# Reading a nanobody interface on a Liriomyza odorant binding protein

The target, an odorant binding protein from Liriomyza: MKFITFLLCAGAALAFVQCQDMPEKMKAIKEACQVESRASEDDIKAIAQGMPATSREGKCYHACFMKKLEVLSESGKLDAVKTKAFVSTLSQGNDLTTFMDIIDNCAPIEVEANHCEAASQYADCFTTMAKDKGVKLPRL

The starting binder, a nanobody (VHH): QVQLQESGGGLVQAGGSLRLSCAASGSIPSDYFITWYRQAPGKQREWVATMSSDGSTFYASSVEGRFTLSRDNAKNTVYLQMNSLKPEDTAVYYCNLITEKGTYWGQGTQVTVSS

Structure prediction before any mutation:
Amino acid sequence: MKFITFLLCAGAALAFVQCQDMPEKMKAIKEACQVESRASEDDIKAIAQGMPATSREGKCYHACFMKKLEVLSESGKLDAVKTKAFVSTLSQGNDLTTFMDIIDNCAPIEVEANHCEAASQYADCFTTMAKDKGVKLPRL
Amino acid sequence: QVQLQESGGGLVQAGGSLRLSCAASGSIPSDYFITWYRQAPGKQREWVATMSSDGSTFYASSVEGRFTLSRDNAKNTVYLQMNSLKPEDTAVYYCNLITEKGTYWGQGTQVTVSS
Repeated sequence: MKFITFLLCAGAALAFVQCQDMPEKMKAIKEACQVESRASEDDIKAIAQGMPATSREGKCYHACFMKKLEVLSESGKLDAVKTKAFVSTLSQGNDLTTFMDIIDNCAPIEVEANHCEAASQYADCFTTMAKDKGVKLPRL
Repeated sequence: QVQLQESGGGLVQAGGSLRLSCAASGSIPSDYFITWYRQAPGKQREWVATMSSDGSTFYASSVEGRFTLSRDNAKNTVYLQMNSLKPEDTAVYYCNLITEKGTYWGQGTQVTVSS
């Protein structure tokens, strides 16, 4: 395991963008969060395809992913400013303003104290609003 | 309530330098990001660089080592120093302020790098 390299690059979502190619960055997060959550390959595949997590381990995998990107704070609340800043670094074409609006509308929703459930609730909000607005969420 | 104005664009020869400015007017929240984008003719808008309110800076790989962010808090202005410019850097450059209450865009400034 490459502890030193991961620690130097595993910080704010923006620092992560600078350290590695996007696919390598997502692979590193996927591997770390699979270990931490103990999510099955089926859970991970479903989440990657935009399907809701159905198991506790799958929800906790998603929460881990969002925390590594600093989208979800350690308190279990969506960090709207950091989430918008991360989305701003992605190649979104013409959808960037729409994604920022989705984040602003989802950030204040009431979520459960359990961070795994909270992450699932934010993901549901993002998915529902993206569908309503006719845009596709970025695949991670 | 916040307005952004870019300046400093122009025509420059390849290998040259320009410094862009993004001046903010109005009340700026304490937690924010300032981001530079660019859009070349016929292309989608592309992220260039970001500065957080804590002073941390982040750069797209295509510009890292050539572009540098700095700021003057007394003037509420962020600067993008662009060195070793290439024809591929030709674009309209926009600054964007990201806050908890919203995002704000400037009008853009044209940068043209001739070969």

The site is largely helical. Binder Phe33 in CDR1 rests on target Val81, Lys82 and Ala85. In CDR3, Ile98 meets target Val81, Lys84, Ala85 and Met100, and the Thr99 backbone hydrogen-bonds to Lys84. From the framework, Tyr37 hydrogen-bonds to the target's Ser88 backbone and joins Trp105 against target Leu96, while Gln44 and Trp47 touch target Gly93 and Thr89, respectively.

Numbering is sequential along each chain and follows no antibody scheme. All structures and binding outcomes here are computed, and none has been measured. Each variant is built on the best design so far, the incumbent, and compared with it.

## CDR3 and the surface around target Lys84

T103D is a predicted regression from the incumbent. Binder Thr103 only grazes target Lys84 and Met100. An aspartate might pair with the lysine, but the variant cannot be placed confidently, so the cause is unclear.

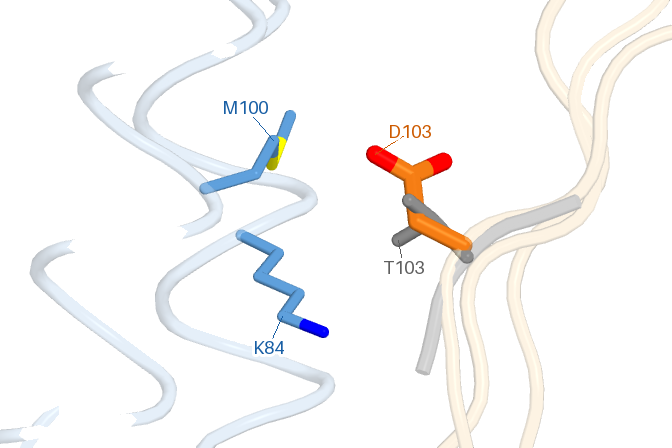
T103D beside target Lys84 and Met100, with the old side chain gray, the new one orange and target residues blue. These views use one predicted model apiece and draw its polar contacts as dashes; some don't hold up in repeat predictions, and the text doesn't count them.

The likely effect of K101R is that binding gets neither stronger nor weaker. Both side chains are positive and neither holds a steady target contact, so the starting design stays.

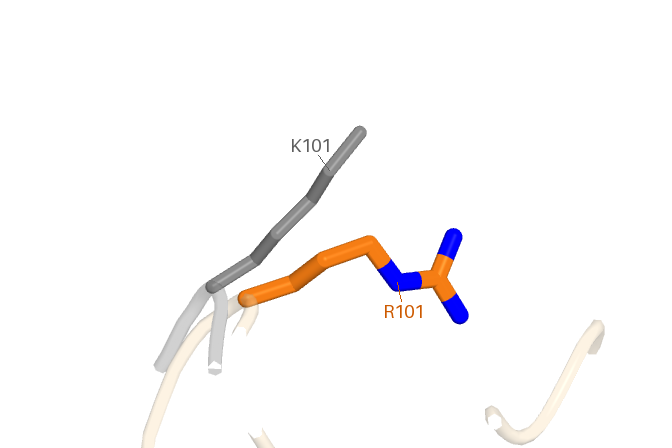
K101R, with no target residue near enough to draw.

Variant D31Y/F58Y/K101R/T103D has increased predicted affinity and becomes the incumbent. Where binder Asp31 only brushed target Val81, Tyr31 hydrogen-bonds to target Asp79 and lies against it, Val81 and Lys82. Binder Asp103 now contacts target Met100 and forms a salt bridge with Lys84, though it sits near the like-charged Asp104. Binder Glu100 also reaches Val81, while Tyr58 and Arg101 make no steady contact.

Tyr31 is a plausible contributor, but no mutation can take sole credit. T103D, unfavorable alone, is carried forward with the other three.

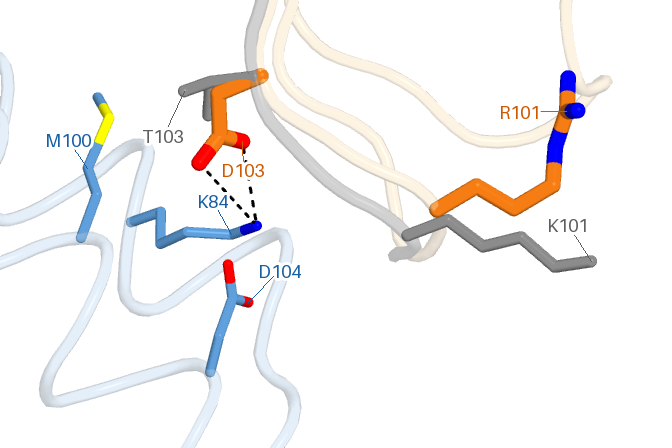
T103D and K101R with target Lys84, Met100 and Asp104.

## CDR1 and CDR3 around target Val81

Y31L is a large predicted regression from the incumbent. Leucine is hydrophobic but has neither the flat ring nor the hydroxyl of binder Tyr31, and no reliable pose emerges. This suggests that hydrophobicity alone does not satisfy target Asp79, Val81 and Lys82.

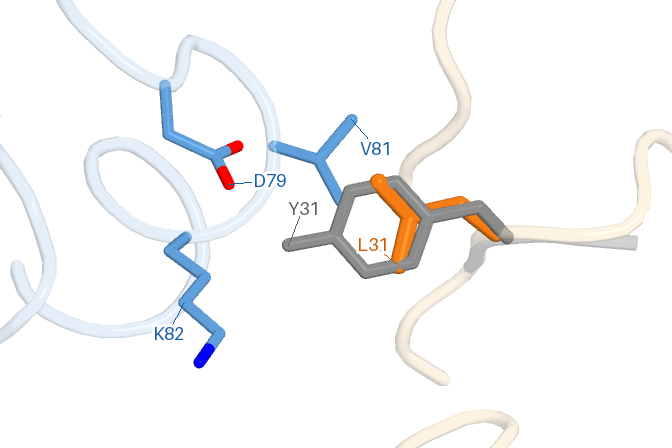
Y31L laid onto the earlier pose, beside target Asp79, Val81 and Lys82.

The likely effect of Y32F/T50I/I98L/E100S is that binding gets much weaker. Binder Tyr32 and Thr50 are peripheral and Glu100 touches target Val81, whereas Ile98 nestles among target Val81, Lys84, Ala85 and Met100. Leucine's different branching may fit poorly there, but with four mutations and an uncertain pose, that remains a guess.

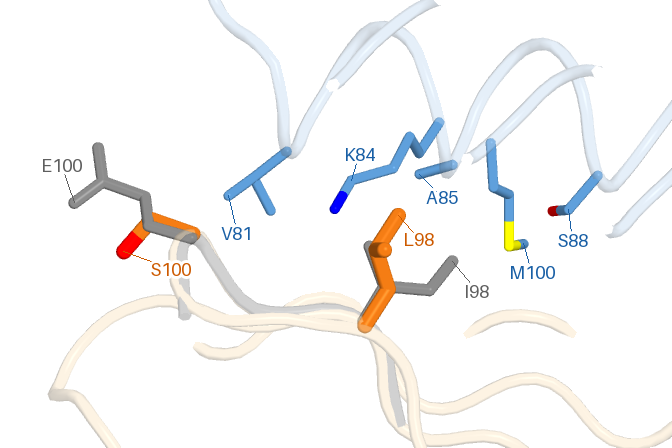
I98L and E100S laid onto the earlier pose, with target Val81, Lys84, Ala85 and Met100.

Variant Y31E has decreased predicted affinity relative to the incumbent. It replaces the ring that hydrogen-bonds to target Asp79 with a negative charge, and the binder's placement becomes uncertain. Lost packing or repulsion could matter in this particular background.

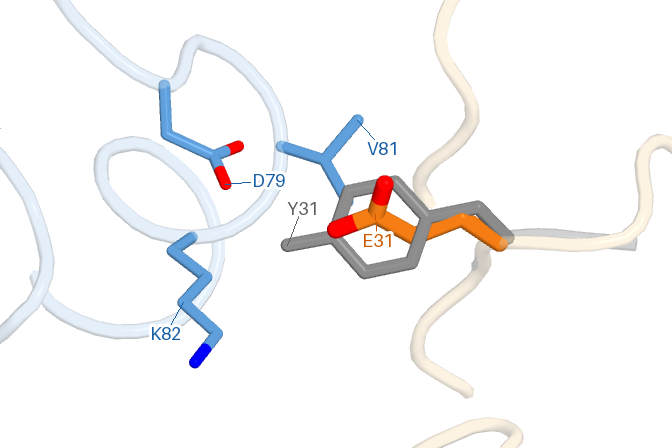
Y31E overlaid on the earlier pose, near target Asp79, Val81 and Lys82.

Y31D/T35Q/T50H/E100M is computed as a large regression, with no dependable pose. It removes binder Tyr31, enlarges two threonines that skim target Ser88, and takes away the charge of Glu100 beside target Val81. Losing the tyrosine may be enough, given the single mutations there, but the effects cannot be separated.

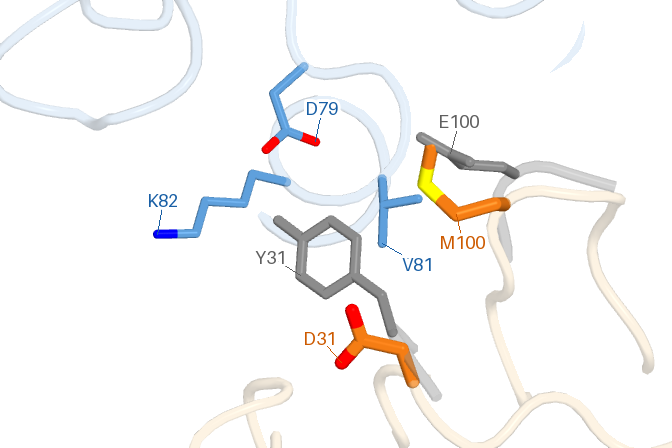
Y31D and E100M overlaid on the earlier pose, with target Asp79, Val81 and Lys82.

With Y31L/T50N, binding is likely to get much weaker. Binder Thr50 lies at the fringe of target Ser88 and Thr89. Asparagine there does not make up for Y31L, already very costly alone, and the complex again cannot be modelled confidently.

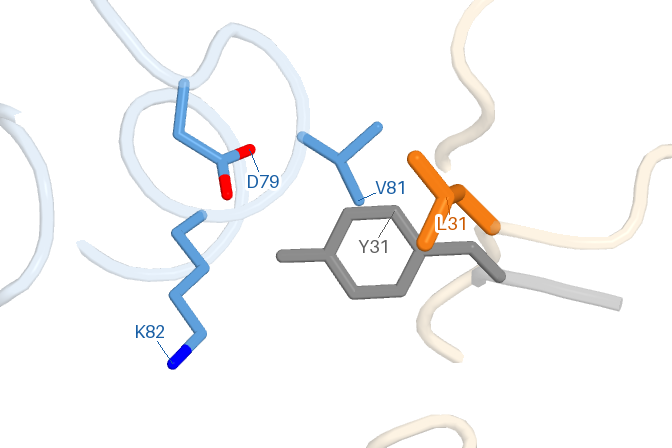
Y31L from the double variant, laid onto the earlier pose by target Asp79, Val81 and Lys82.

Variant Y31F/Y32D/I98V/D103N has sharply decreased predicted affinity. Three mutations look conservative, yet each takes something from the interface: Tyr31 loses its hydroxyl by target Asp79, Ile98 loses a carbon, and Asp103 loses the charge that pairs with target Lys84. Y32D also swaps a marginal ring for an acid. No trustworthy pose shows which matters most.

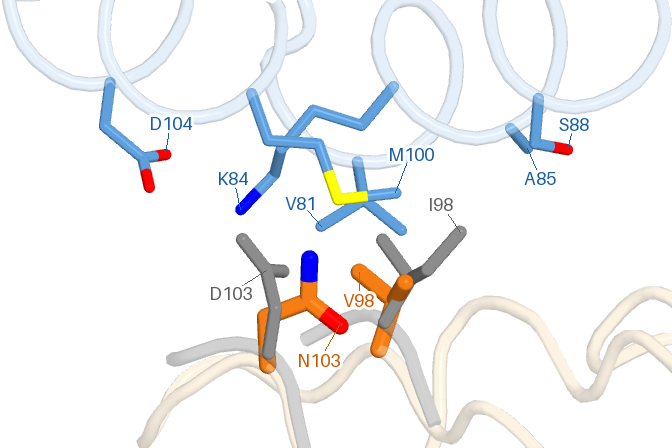
I98V and D103N laid onto the earlier pose, with target Val81, Lys84, Met100 and Asp104.

D103W is a large modelled regression from the incumbent. Tryptophan cannot replace the salt bridge from binder Asp103 to target Lys84, and its bulk may crowd that lysine and target Met100. Crowding is only an inference, since the variant has no clear placement.

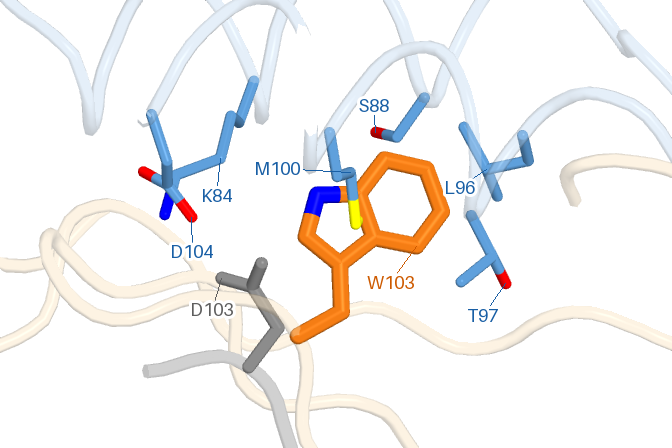
D103W laid onto the earlier pose, among target Lys84, Ser88, Leu96, Met100 and Asp104.

The likely effect of F33Y/T99V is that binding gets stronger, and both mutations are carried forward. The pose shifts. Binder Tyr33 keeps target Val81 and Ala85 but leaves Lys82, and Val99 preserves the backbone hydrogen bond to target Lys84. Binder Glu100 trades its Val81 contact for a backbone hydrogen bond to that lysine, while Gln44 reaches target Gln92 and Trp47 reaches target Val17.

Binder Asp103 loses its packing and salt bridge with Lys84, so that pairing appears dispensable in the new pose. Neither mutation is isolated as the cause.

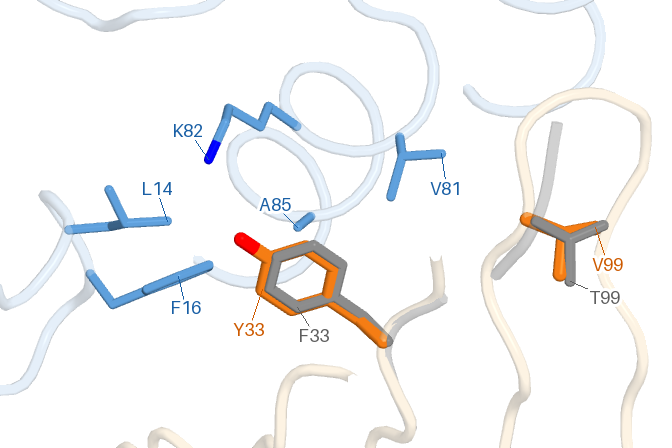
F33Y/T99V with the old binder laid onto the new pose, near target Leu14, Phe16, Val81, Lys82 and Ala85.

Variant Y32F/T57K/I98G/G102Y has greatly decreased predicted affinity and no settled pose. Binder Tyr32 and Thr57 scarcely meet the target, which makes CDR3 the likelier source of trouble. I98G deletes the side chain lying against target Val81, Lys84 and Met100. G102Y adds a ring where glycine's backbone hydrogen-bonds to target Lys84 and Asp104, possibly distorting the loop.

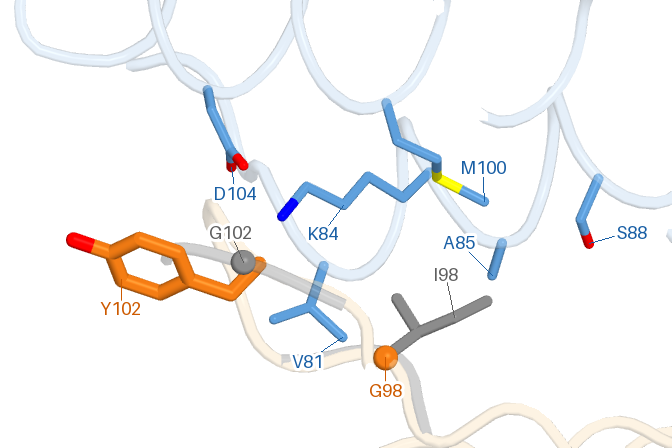
I98G and G102Y overlaid on the earlier pose, with target Val81, Lys84, Met100 and Asp104.

Y31E, made on the present incumbent, brings essentially no predicted change and is not kept. Binder Glu31 still touches target Val81, but the hydrogen bond to Asp79 gives way to neighboring like charges. Binder Ile98 loses Val81, while Tyr59 gains a backbone hydrogen bond to target Gln18, perhaps in compensation. The same mutation was unfavorable earlier, so its cost evidently depends on the rest of the design.

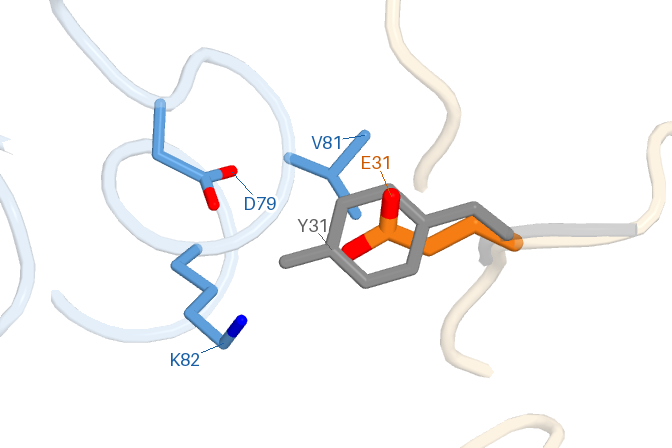
Y31E beside target Asp79, Val81 and Lys82.

## CDR2 and the neighboring loops

With D54E, binding is expected to get stronger, and this variant becomes the incumbent. Neither acid steadily contacts the target. The visible gain is at binder Tyr59, which settles against target Gln18 and forms a backbone hydrogen bond to it. The effect may be indirect, as the mutated residue's contacts do not explain it.

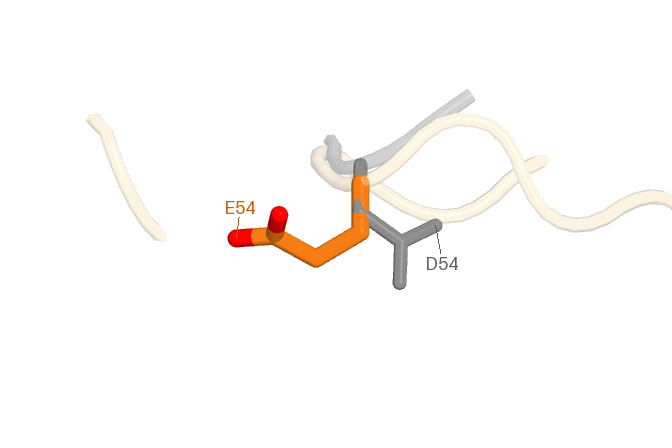
D54E, with no target residue close enough to show.

Variant T57Q/R101W has decreased computed affinity. In the incumbent, binder Arg101 now leans on target Asp104 and hydrogen-bonds to its backbone, whereas Trp101 rests on target Pro108. Binder Gln57 meets target Val17, where threonine only grazed Gln18. The pose shifts, separating binder Tyr33 and Tyr58 from target Leu14, and binder Trp47 from Val17. The new contacts apparently fail to repay these losses.

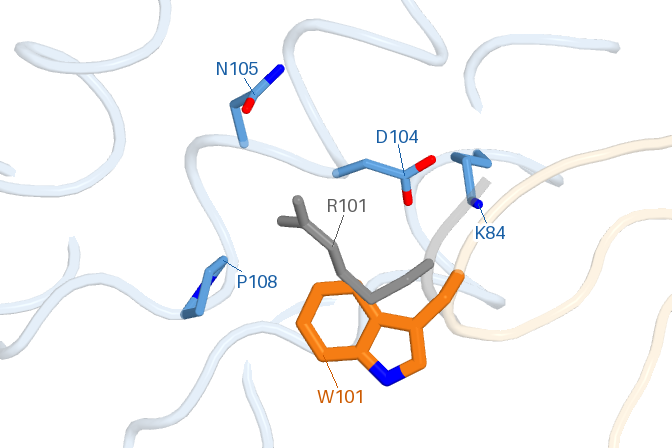
R101W with target Lys84, Asp104, Asn105 and Pro108.

Y33S is a predicted improvement on the incumbent and is carried forward. Binder Tyr33 by now contacts target Leu14, Val81, Lys82 and Ala85, while serine only skims Val81 and Ala85. However, binder Glu54 gains a salt bridge with Lys82, and Ile98 regains Ala85. Binder Trp47 releases target Val17, and Tyr58 releases target Leu14 and Ala15. Removing the ring plausibly lets the glutamate and lysine approach each other, so a residue can help by making room.

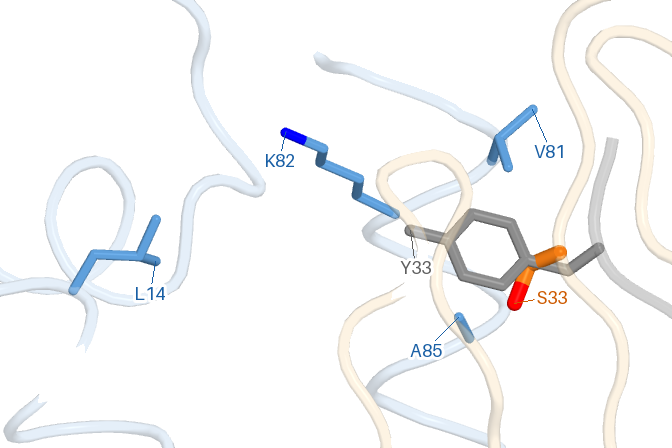
Y33S beside target Leu14, Val81, Lys82 and Ala85.

The likely effect of Y31T/Y32R is that binding gets much weaker. Threonine is probably too short to reproduce binder Tyr31's contacts with target Asp79 and Val81, and arginine adds a charge where Tyr32 brushed Val81. The pose is unresolved, and either mutation could contribute.

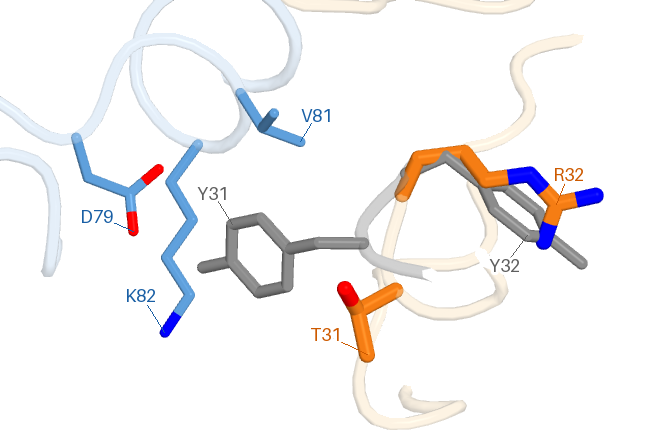
Y31T/Y32R laid onto the earlier pose, with target Asp79, Val81 and Lys82.

## The whole interface

The best design overall is the one produced by Y33S: QVQLQESGGGLVQAGGSLRLSCAASGSIPSYYSITWYRQAPGKQREWVATMSSEGSTYYASSVEGRFTLSRDNAKNTVYLQMNSLKPEDTAVYYCNLIVERGDYWGQGTQVTVSS

Relative to the start, it carries D31Y/F33S/D54E/F58Y/T99V/K101R/T103D. Its predicted binding is far better, and its interface is modelled with confidence.

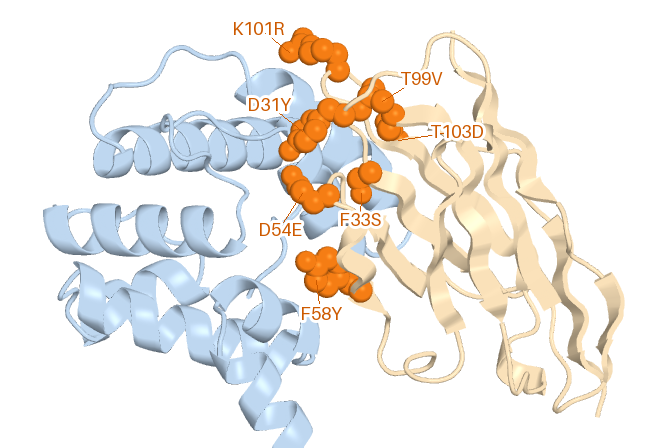
The final complex, with the target pale blue, the binder pale orange and side chains that differ from the start as orange spheres.

The predictions favor a binder that sets Ile98 among target Val81, Lys84, Ala85 and Met100, and holds Lys84 through the backbone of Val99, Glu100 and Gly102, with the glycine also bonding to target Asp104. The framework contacts persist from the start: aromatic Tyr37, Trp47 and Trp105 cover target Ser88, Thr89 and Leu96, and Gln44 meets target Gly93, although no variant tests them.

They also favor tyrosine at binder position 31, facing target Asp79 and Val81, though glutamate matches it in one background. A small serine at position 33 suits a glutamate at 54 that pairs with target Lys82. The clearest things to avoid are leucine at 31 and tryptophan at 103. Replacing Ile98, Arg101 or Gly102 also looks risky, but that evidence comes only from combined mutations.